# Editing an antibody against Trichinella dynein light chain

An isoleucine on a strand of Trichinella dynein light chain lay at the heart of this binding site, touched by three side chains of the starting antibody Fv. No experiments were involved: all structures and outcomes were computed.

Target sequence: MSDHLEKFEKSLSEKYSRNVVILCQEMPNRYVALAVHVAAKGINRELPMEKIVDRIVEACTRAKGHSHWNCIAAPRFGFDVSYAEEYMLQFKIDNHSFLLFRTKEKCGNGEEE

Starting antibody: VH: QVQLVQSGAEVKKPGSSVKVSCKASGGSLRYSLISWVRQAPGQGLEWMGWILLVIGATNYAQKFQGRVIITADESSNTAYMELNSLKSEDTAVYYCAKGLTTYESRGSYVFDGAFDIWGQGTMVTVSS VL: DIVLTQTPLSLPVSLGDQASISCRSSQSLVYTNGDSYLHWYLQKPGQSPKLLIYKASNRASGVPDRFSGSGSGTDFTLKISRVEAEDLGVYFCSQSLDMDALTFGAGTKLELK

Modelled complex:
Amino acid sequence: MSDHLEKFEKSLSEKYSRNVVILCQEMPNRYVALAVHVAAKGINRELPMEKIVDRIVEACTRAKGHSHWNCIAAPRFGFDVSYAEEYMLQFKIDNHSFLLFRTKEKCGNGEEE
Amino acid sequence: QVQLVQSGAEVKKPGSSVKVSCKASGGSLRYSLISWVRQAPGQGLEWMGWILLVIGATNYAQKFQGRVIITADESSNTAYMELNSLKSEDTAVYYCAKGLTTYESRGSYVFDGAFDIWGQGTMVTVSS
Amino acid sequence: DIVLTQTPLSLPVSLGDQASISCRSSQSLVYTNGDSYLHWYLQKPGQSPKLLIYKASNRASGVPDRFSGSGSGTDFTLKISRVEAEDLGVYFCSQSLDMDALTFGAGTKLELK
Repeated sequence: MSDHLEKFEKSLSEKYSRNVVILCQEMPNRYVALAVHVAAKGINRELPMEKIVDRIVEACTRAKGHSHWNCIAAPRFGFDVSYAEEYMLQFKIDNHSFLLFRTKEKCGNGEEE
Repeated sequence: QVQLVQSGAEVKKPGSSVKVSCKASGGSLRYSLISWVRQAPGQGLEWMGWILLVIGATNYAQKFQGRVIITADESSNTAYMELNSLKSEDTAVYYCAKGLTTYESRGSYVFDGAFDIWGQGTMVTVSS
Repeated sequence: DIVLTQTPLSLPVSLGDQASISCRSSQSLVYTNGDSYLHWYLQKPGQSPKLLIYKASNRASGVPDRFSGSGSGTDFTLKISRVEAEDLGVYFCSQSLDMDALTFGAGTKLELK
């Protein structure tokens, strides 16, 4: 883990008074900060996880419009990923695991979005 | 309704490898969590690993780390499990199973780790 | 790994009886959202497992009302209010609090006296 990532991770943890762990980051820090902000505030307000992931997708979509953003949440969720074509972020806040990523959609007729 | 159909039974010698397929019909597996679970004769269920097809994310049970490879081909809507260096104790029925998605909205997913749709199973016999 | 202990291992019944099957976890299965990540499956002879109950008490789609799940934390119960012939088979509990190490109970065989 690079020294810059450790400092960024620590600043996020301090800001939200939560244990923020960034497991894999393949997107600009501004989107990481946005995703962590939305997740941490939802957790602090005890929102259902469904609402938290919806809010993350909505926020990322507003910030980078016309994007296919996807967010998955689970209790404890680890994985090995070789996906490098679009933005991807794997992070945890306490015991909440998140995977956030963009896709280039290929429809059944070969259409892209 | 999604259905999972697995490849046919196989008889293997120790030291060889097997690759079991799991093809879905009635719906895309793209955003699905697919797990592989085995059951030795007269025994219980043993989780081997899973894959999230859309990005090829995998997680393997520690017992199988280094011997199992789980892959998928989205274009054929098929997941695969390959088990290498087979031993007689690998004789079992191998199941693929689709994770229950308790919440799905455009782009948002929550997985609880229950499996609501199972393949019919593939018997793999390892005998010398 | 989280160990699940089922009792009894064999449960002889008559059709129409109420049946009760227990699953005990070596550690709490309660996640920070308050849910218990304990699931129940039925495996009929010669068939694949079928999901009955997820997260302790939620009936899966198509599962009859005679099946109910209860419990939280470490102690869980599956009840069948009136056993029918199609209910015979082996019942497994499973935990997914740790999705990196999913585990199953050894099974309870529901069989005719």

HC and LC mark the antibody's heavy and light chains, each numbered sequentially; residues without a chain label belong to the target. The third HC loop paired with the strand carrying that isoleucine, Ile72. The second HC loop covered Phe79 and Phe101, while the LC surrounded Pro75 and Arg76. Each design was compared with the reference, the best design so far.

## Design 1: HC Ala57Gly + LC Tyr31His

HC Ala57 rested on Phe79. LC Tyr31 lay against Pro75 and hydrogen-bonded to His96 and the Asn95 backbone. The edits were expected to enhance affinity, and this became the reference. HC Gly57 only grazed the target, while LC His31 bonded to the Pro75 and Asn95 backbones, and LC Thr32 gained a bond to Asn95. The smaller ring may have fitted better, though neither edit was tested alone.

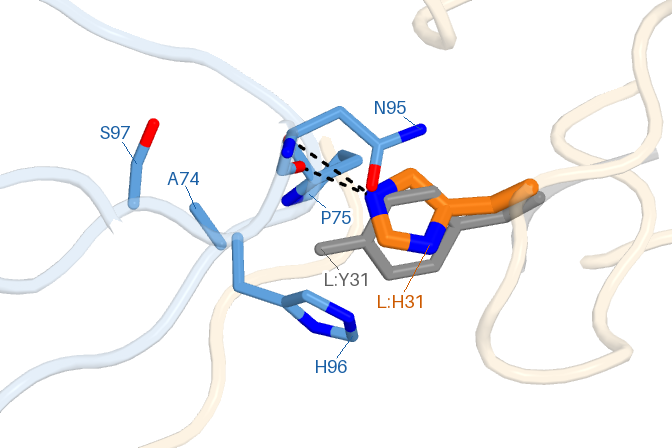
LC Tyr31His is shown near Pro75, Asn95 and His96, with the old side chain gray, the new one orange and target residues blue. Each close-up shows one of several predicted models, with close polar atoms joined by dashes; the discussion ignores those that don't recur across predictions.

## Design 2: HC Gly57Arg + HC Phe111Ser + LC Asp100His

HC Gly57 skimmed Phe79, HC Phe111 covered Ile72, and LC Asp100 contacted Phe77 and Gly78. Replacing them was predicted to be strongly deleterious. No reliable binding arrangement emerged, perhaps partly because serine offers Ile72 little nonpolar surface.

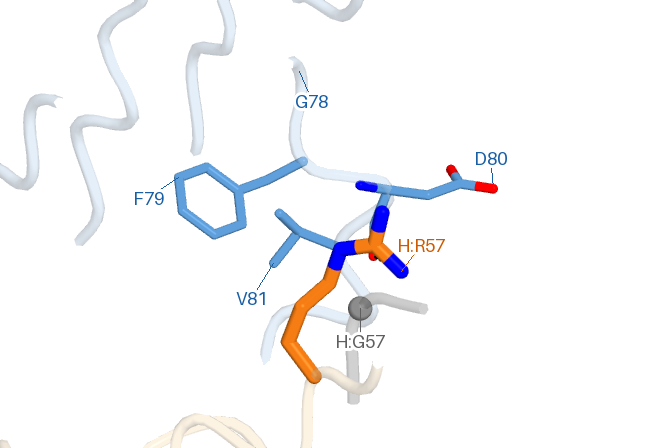
HC Gly57Arg is shown beside Phe79, Asp80 and Val81.

## Design 3: HC Gly57Tyr + HC Asn59Pro

HC Gly57 lay near Phe79, and HC Asn59 hydrogen-bonded to the Gly78 backbone. This pair was expected to reduce affinity sharply, and the antibody could not be placed with confidence. Tyrosine may have crowded the loop, and proline cannot supply asparagine's hydrogen bond.

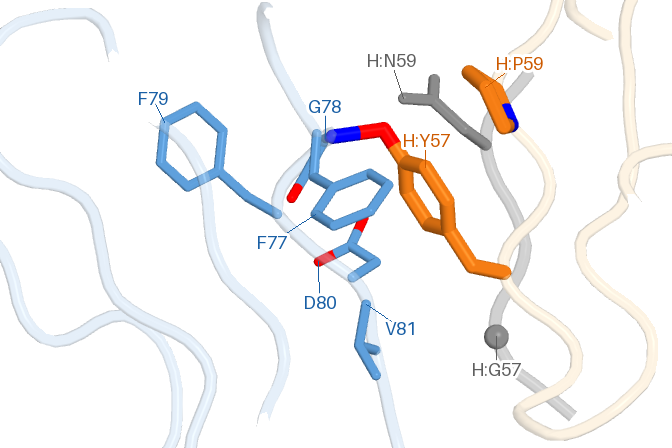
HC Gly57Tyr + HC Asn59Pro appears with Gly78 and Phe79.

## Design 4: HC Trp50Tyr + HC Leu52Glu + LC Tyr37Leu

HC Trp50 touched Phe77 and Phe79, HC Leu52 touched Ile72 and Phe79, and LC Tyr37 met Pro75. The combination was predicted to be very harmful. Its binding geometry was uncertain, but burying glutamate among nonpolar residues was a plausible cost.

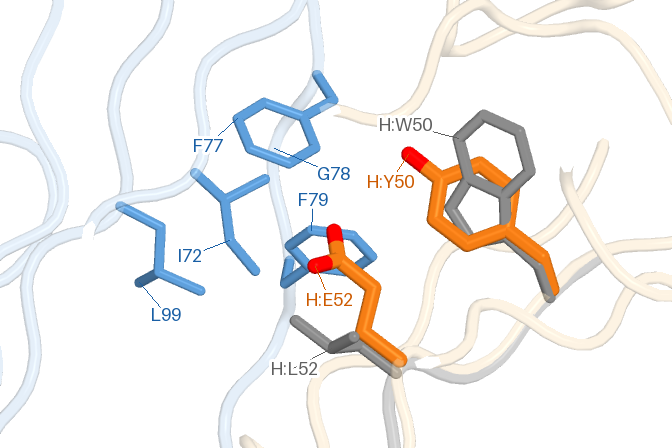
HC Trp50Tyr + HC Leu52Glu is overlaid on the reference pose near Ile72, Phe77 and Phe79.

## Design 5: HC Gly57Phe + HC Ser108Gly

HC Gly57 made only glancing contacts, whereas HC Ser108 sat against helix residue Val53 and hydrogen-bonded to Asp54. The prediction was strongly deleterious. HC Phe57 reached Phe79, Val81 and Leu99, but HC Gly108 lost the Asp54 bond. Either that loss or the ring's bulk could have been responsible.

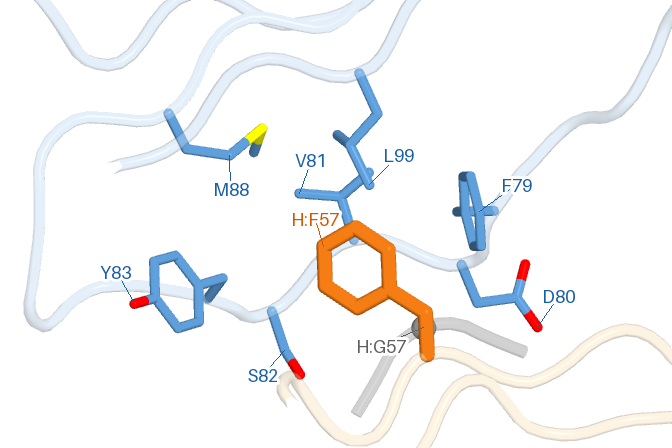
HC Gly57Phe is drawn with Phe79, Val81 and Leu99.

## Design 6: HC Ile55Arg + HC Tyr103Ser

HC Ile55 nestled among Val81, Leu99 and Phe101; HC Tyr103 lay on Glu50 and bonded to Asp54. These edits were expected to reduce affinity. Arginine met Val81, Met88 and Phe101, probably poor surroundings for a charge, while serine surrendered the Asp54 bond and scarcely reached Glu50.

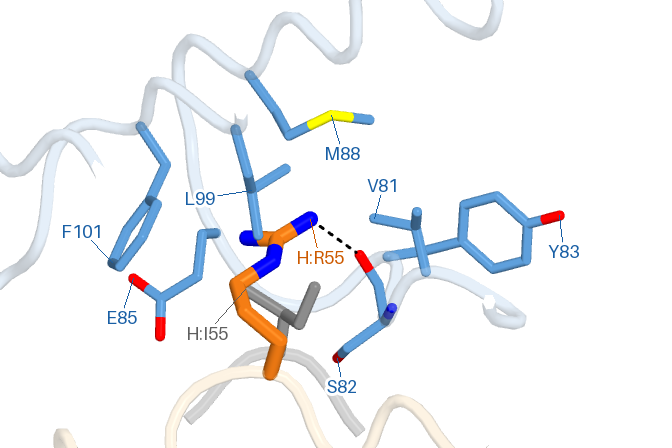
HC Ile55Arg appears among Val81, Met88 and Phe101.

## Design 7: HC Gly56Ser + HC Thr102Ser + LC Asp100Asn

The HC Gly56 backbone bonded to Ser82, HC Thr102 had no lasting target contact, and LC Asp100 touched Phe77 and bonded to the Gly78 backbone. Predicted to be beneficial, the trio became the reference. Those contacts persisted, HC Tyr103 gained Val53, and LC Thr32 lost its packing against Asn95. The contacts did not clearly explain the gain.

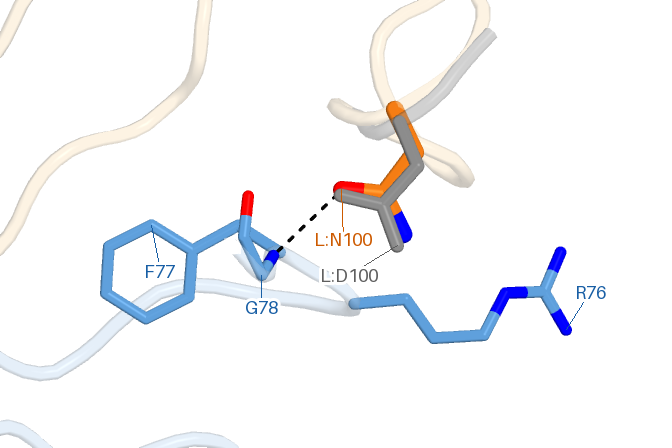
LC Asp100Asn is shown beside Arg76, Phe77 and Gly78.

## Design 8: HC Gly107Arg + HC Tyr109Ile

Both original residues made backbone hydrogen bonds with Cys71, and HC Tyr109 also bonded to Ala73 and covered Ile72. The edits were predicted to be harmful. Yet those contacts survived, and arginine added packing on Trp69 and a salt bridge to Glu105, leaving the setback unexplained.

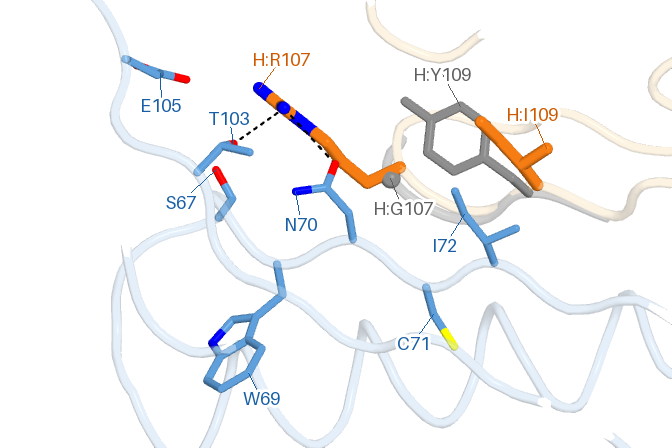
HC Gly107Arg + HC Tyr109Ile appears with Trp69, Cys71, Ile72 and Glu105.

## Design 9: HC Ser56Leu + LC Thr32Ser

HC Ser56 bonded through its backbone to Ser82, and LC Thr32 bonded to Asn95. This pair was predicted to be helpful and became the reference. LC Ser32 kept its bond. HC Leu56 lost its own, but neighboring HC Ile55 gained a backbone bond with Tyr83 and packing against Ser82 and Met88. The benefit may therefore have come from the loop resettling.

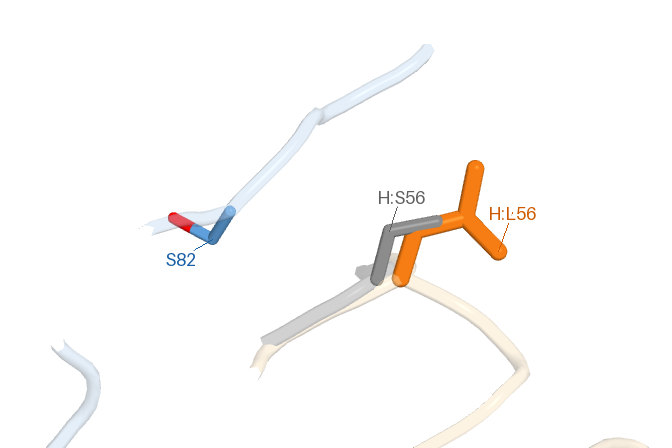
HC Ser56Leu is drawn next to Ser82.

## Design 10: HC Val110Glu + HC Phe111Asn

HC Val110 leaned on Met49 and Glu50, and HC Phe111 on Ile72. The polar replacements were expected to reduce affinity greatly, and no dependable complex emerged. Glutamate may have repelled Glu50, while asparagine probably covered Ile72 poorly.

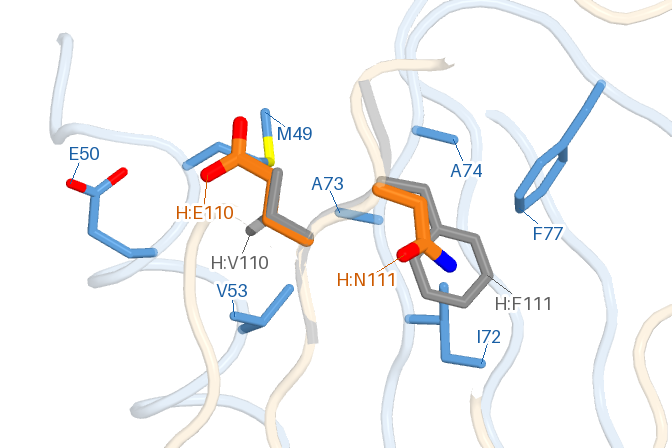
HC Val110Glu + HC Phe111Asn is shown near Met49, Glu50 and Ile72.

## Design 11: HC Leu33Val + HC Arg106Gly + HC Tyr109Asp

HC Leu33 had no persistent target contact, HC Arg106 brushed Val57, and HC Tyr109 covered Ile72. The set was predicted to be highly deleterious, with the antibody's placement unresolved. A charge beside Ile72 was one possible cause.

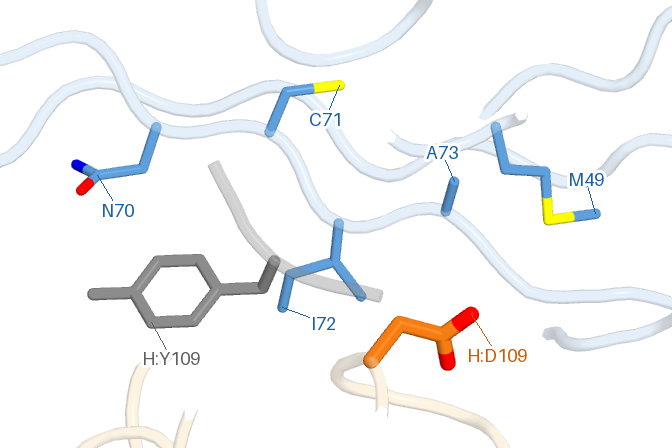
HC Tyr109Asp is overlaid on the reference pose beside Cys71, Ile72 and Ala73.

## Design 12: HC Gly57Ala + HC Tyr109Asn

HC Gly57 grazed Phe79, while HC Tyr109 paired with the strand and touched Ile72. The predicted effect was very harmful. Alanine regained Phe79, and asparagine kept the backbone bonds but lost Ile72, suggesting that strand pairing needed side-chain packing as well.

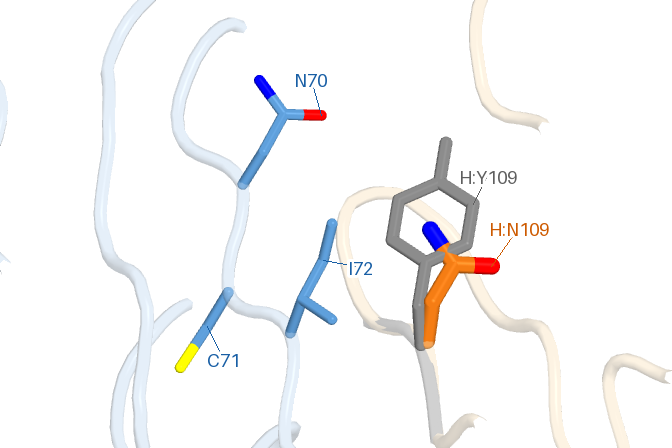
HC Tyr109Asn appears beside Asn70, Cys71 and Ile72.

## Design 13: LC Tyr37Trp + LC Asp98Trp

LC Tyr37 rested on Pro75, and LC Asp98 formed a salt bridge with Arg76. The tryptophans were expected to reduce affinity substantially. Each touched the same partner, but the salt bridge disappeared, as did the bond between HC Ile55 and Tyr83. Either loss could have contributed.

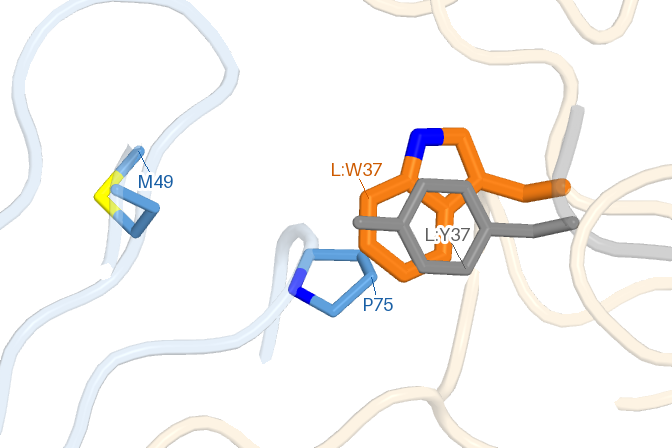
LC Tyr37Trp is drawn with Met49 and Pro75.

## Design 14: HC Gly107His + HC Phe111Trp + LC Asp98Thr

HC Gly107 bonded to Cys71, HC Phe111 covered Ile72, and LC Asp98 paired with Arg76. Together the edits were predicted to be severely deleterious. Histidine added His68 and Asn70 contacts, and tryptophan reached Phe79, but the salt bridge vanished and HC Leu52 left Ile72. The larger ring may have displaced its neighbors.

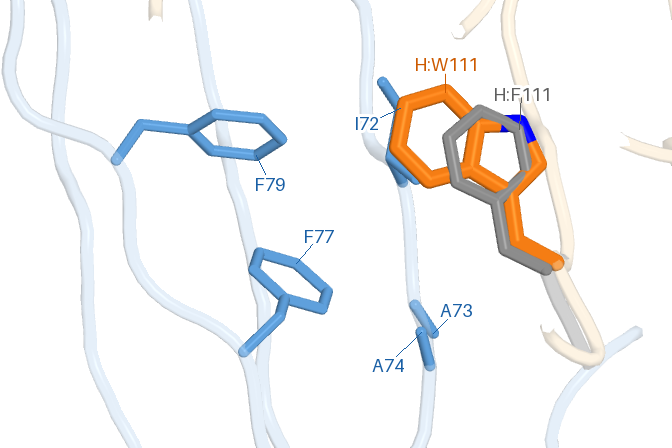
HC Phe111Trp is shown among Ile72, Phe77 and Phe79.

## Design 15: HC Gly107Leu + HC Phe111Leu

HC Gly107 and HC Phe111 made backbone bonds with Cys71 and Ala73, respectively, flanking Ile72. The two leucines were predicted to be very harmful. Both bonds and the Ile72 contact remained, and HC Leu107 added Asn70, but HC Leu52 lost Phe79. Disturbed packing was possible, although the cause was unclear.

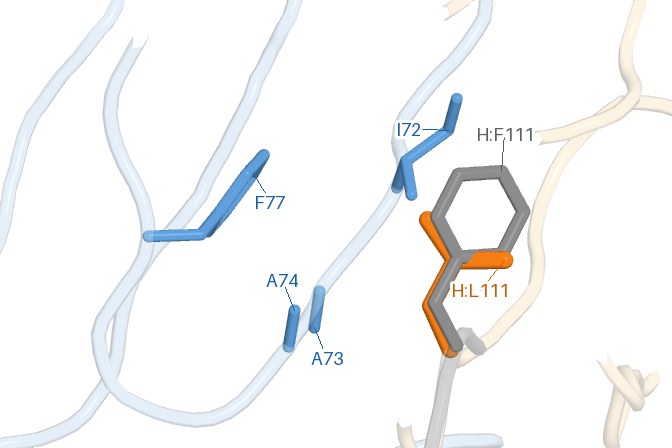
HC Phe111Leu appears beside Ile72 and Ala73.

## Design 16: HC Gly57Met + HC Asn59Ser

HC Gly57 lightly touched Phe79, Val81 and Ser82; HC Asn59 bonded to Gly78. The edits were expected to reduce affinity markedly. Methionine reached Phe77, Val81 and Leu99, but serine lost the Gly78 bond. HC Leu52 and HC Ile55 both left Phe79, possibly through crowding.

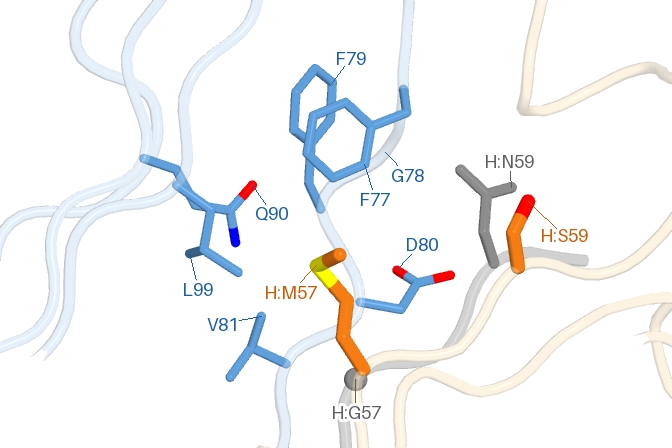
HC Gly57Met + HC Asn59Ser is drawn with Phe77, Gly78, Val81 and Leu99.

## Design 17: HC Arg30Ala + HC Ser108Ile + HC Phe111Met

HC Arg30 brushed Glu85 and Thr103, HC Ser108 bonded to Asp54, and HC Phe111 covered Ile72. This design was predicted to be strongly deleterious. Alanine made no stable contact, methionine retained Ile72, and isoleucine gained Val57 but lost the Asp54 bond, perhaps a poor exchange.

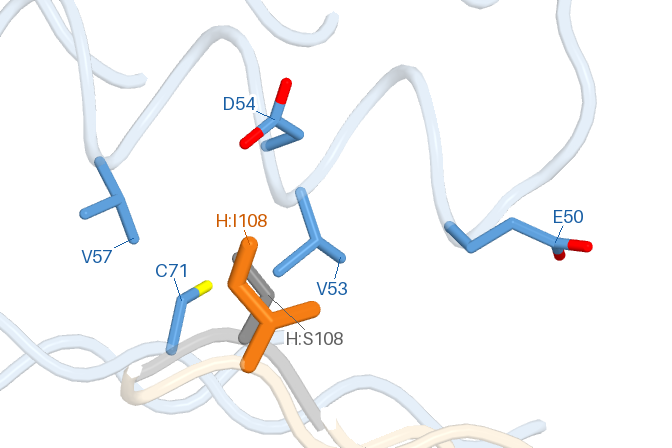
HC Ser108Ile is shown against Val53, Asp54 and Val57.

## The resulting antibody

Design 9 was best overall and was expected to enhance affinity greatly over the start. It carried HC Gly56Leu + HC Ala57Gly + HC Thr102Ser + LC Tyr31His + LC Thr32Ser + LC Asp100Asn.

Final antibody: VH: QVQLVQSGAEVKKPGSSVKVSCKASGGSLRYSLISWVRQAPGQGLEWMGWILLVILGTNYAQKFQGRVIITADESSNTAYMELNSLKSEDTAVYYCAKGLTSYESRGSYVFDGAFDIWGQGTMVTVSS VL: DIVLTQTPLSLPVSLGDQASISCRSSQSLVHSNGDSYLHWYLQKPGQSPKLLIYKASNRASGVPDRFSGSGSGTDFTLKISRVEAEDLGVYFCSQSLDMNALTFGAGTKLELK

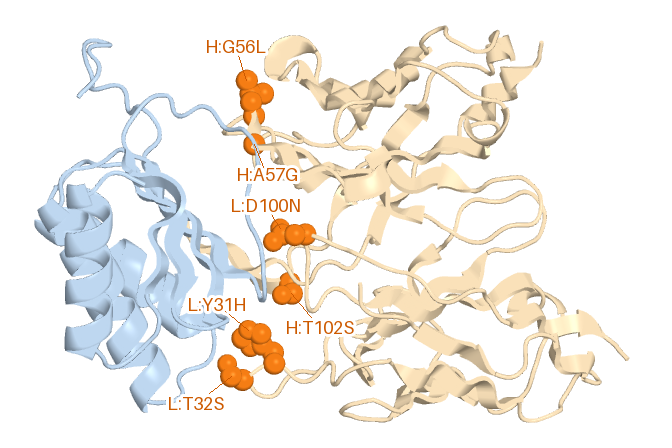
The final complex shows the target in pale blue, the antibody in pale orange and side chains differing from the start as orange spheres.

## What this target wants

Because edits always came in groups, individual preferences remained inferences. The predictions favored backbone pairing with Cys71 and Ala73, with glycine at HC 107 and the rings of HC Tyr109 and HC Phe111 over Ile72. They favored nonpolar HC Trp50, HC Leu52 and HC Ile55 around Phe79, with glycine at HC 57.

Favored polar anchors were HC Tyr103 and HC Ser108 at Asp54, HC Asn59 and LC Asn100 at Gly78, LC Asp98 at Arg76, and LC His31 and LC Ser32 at Asn95. The predictions disfavored designs that put charges on the nonpolar surface, removed these anchors, or added bulk at HC 57 or HC 107, even when the bulk made new contacts.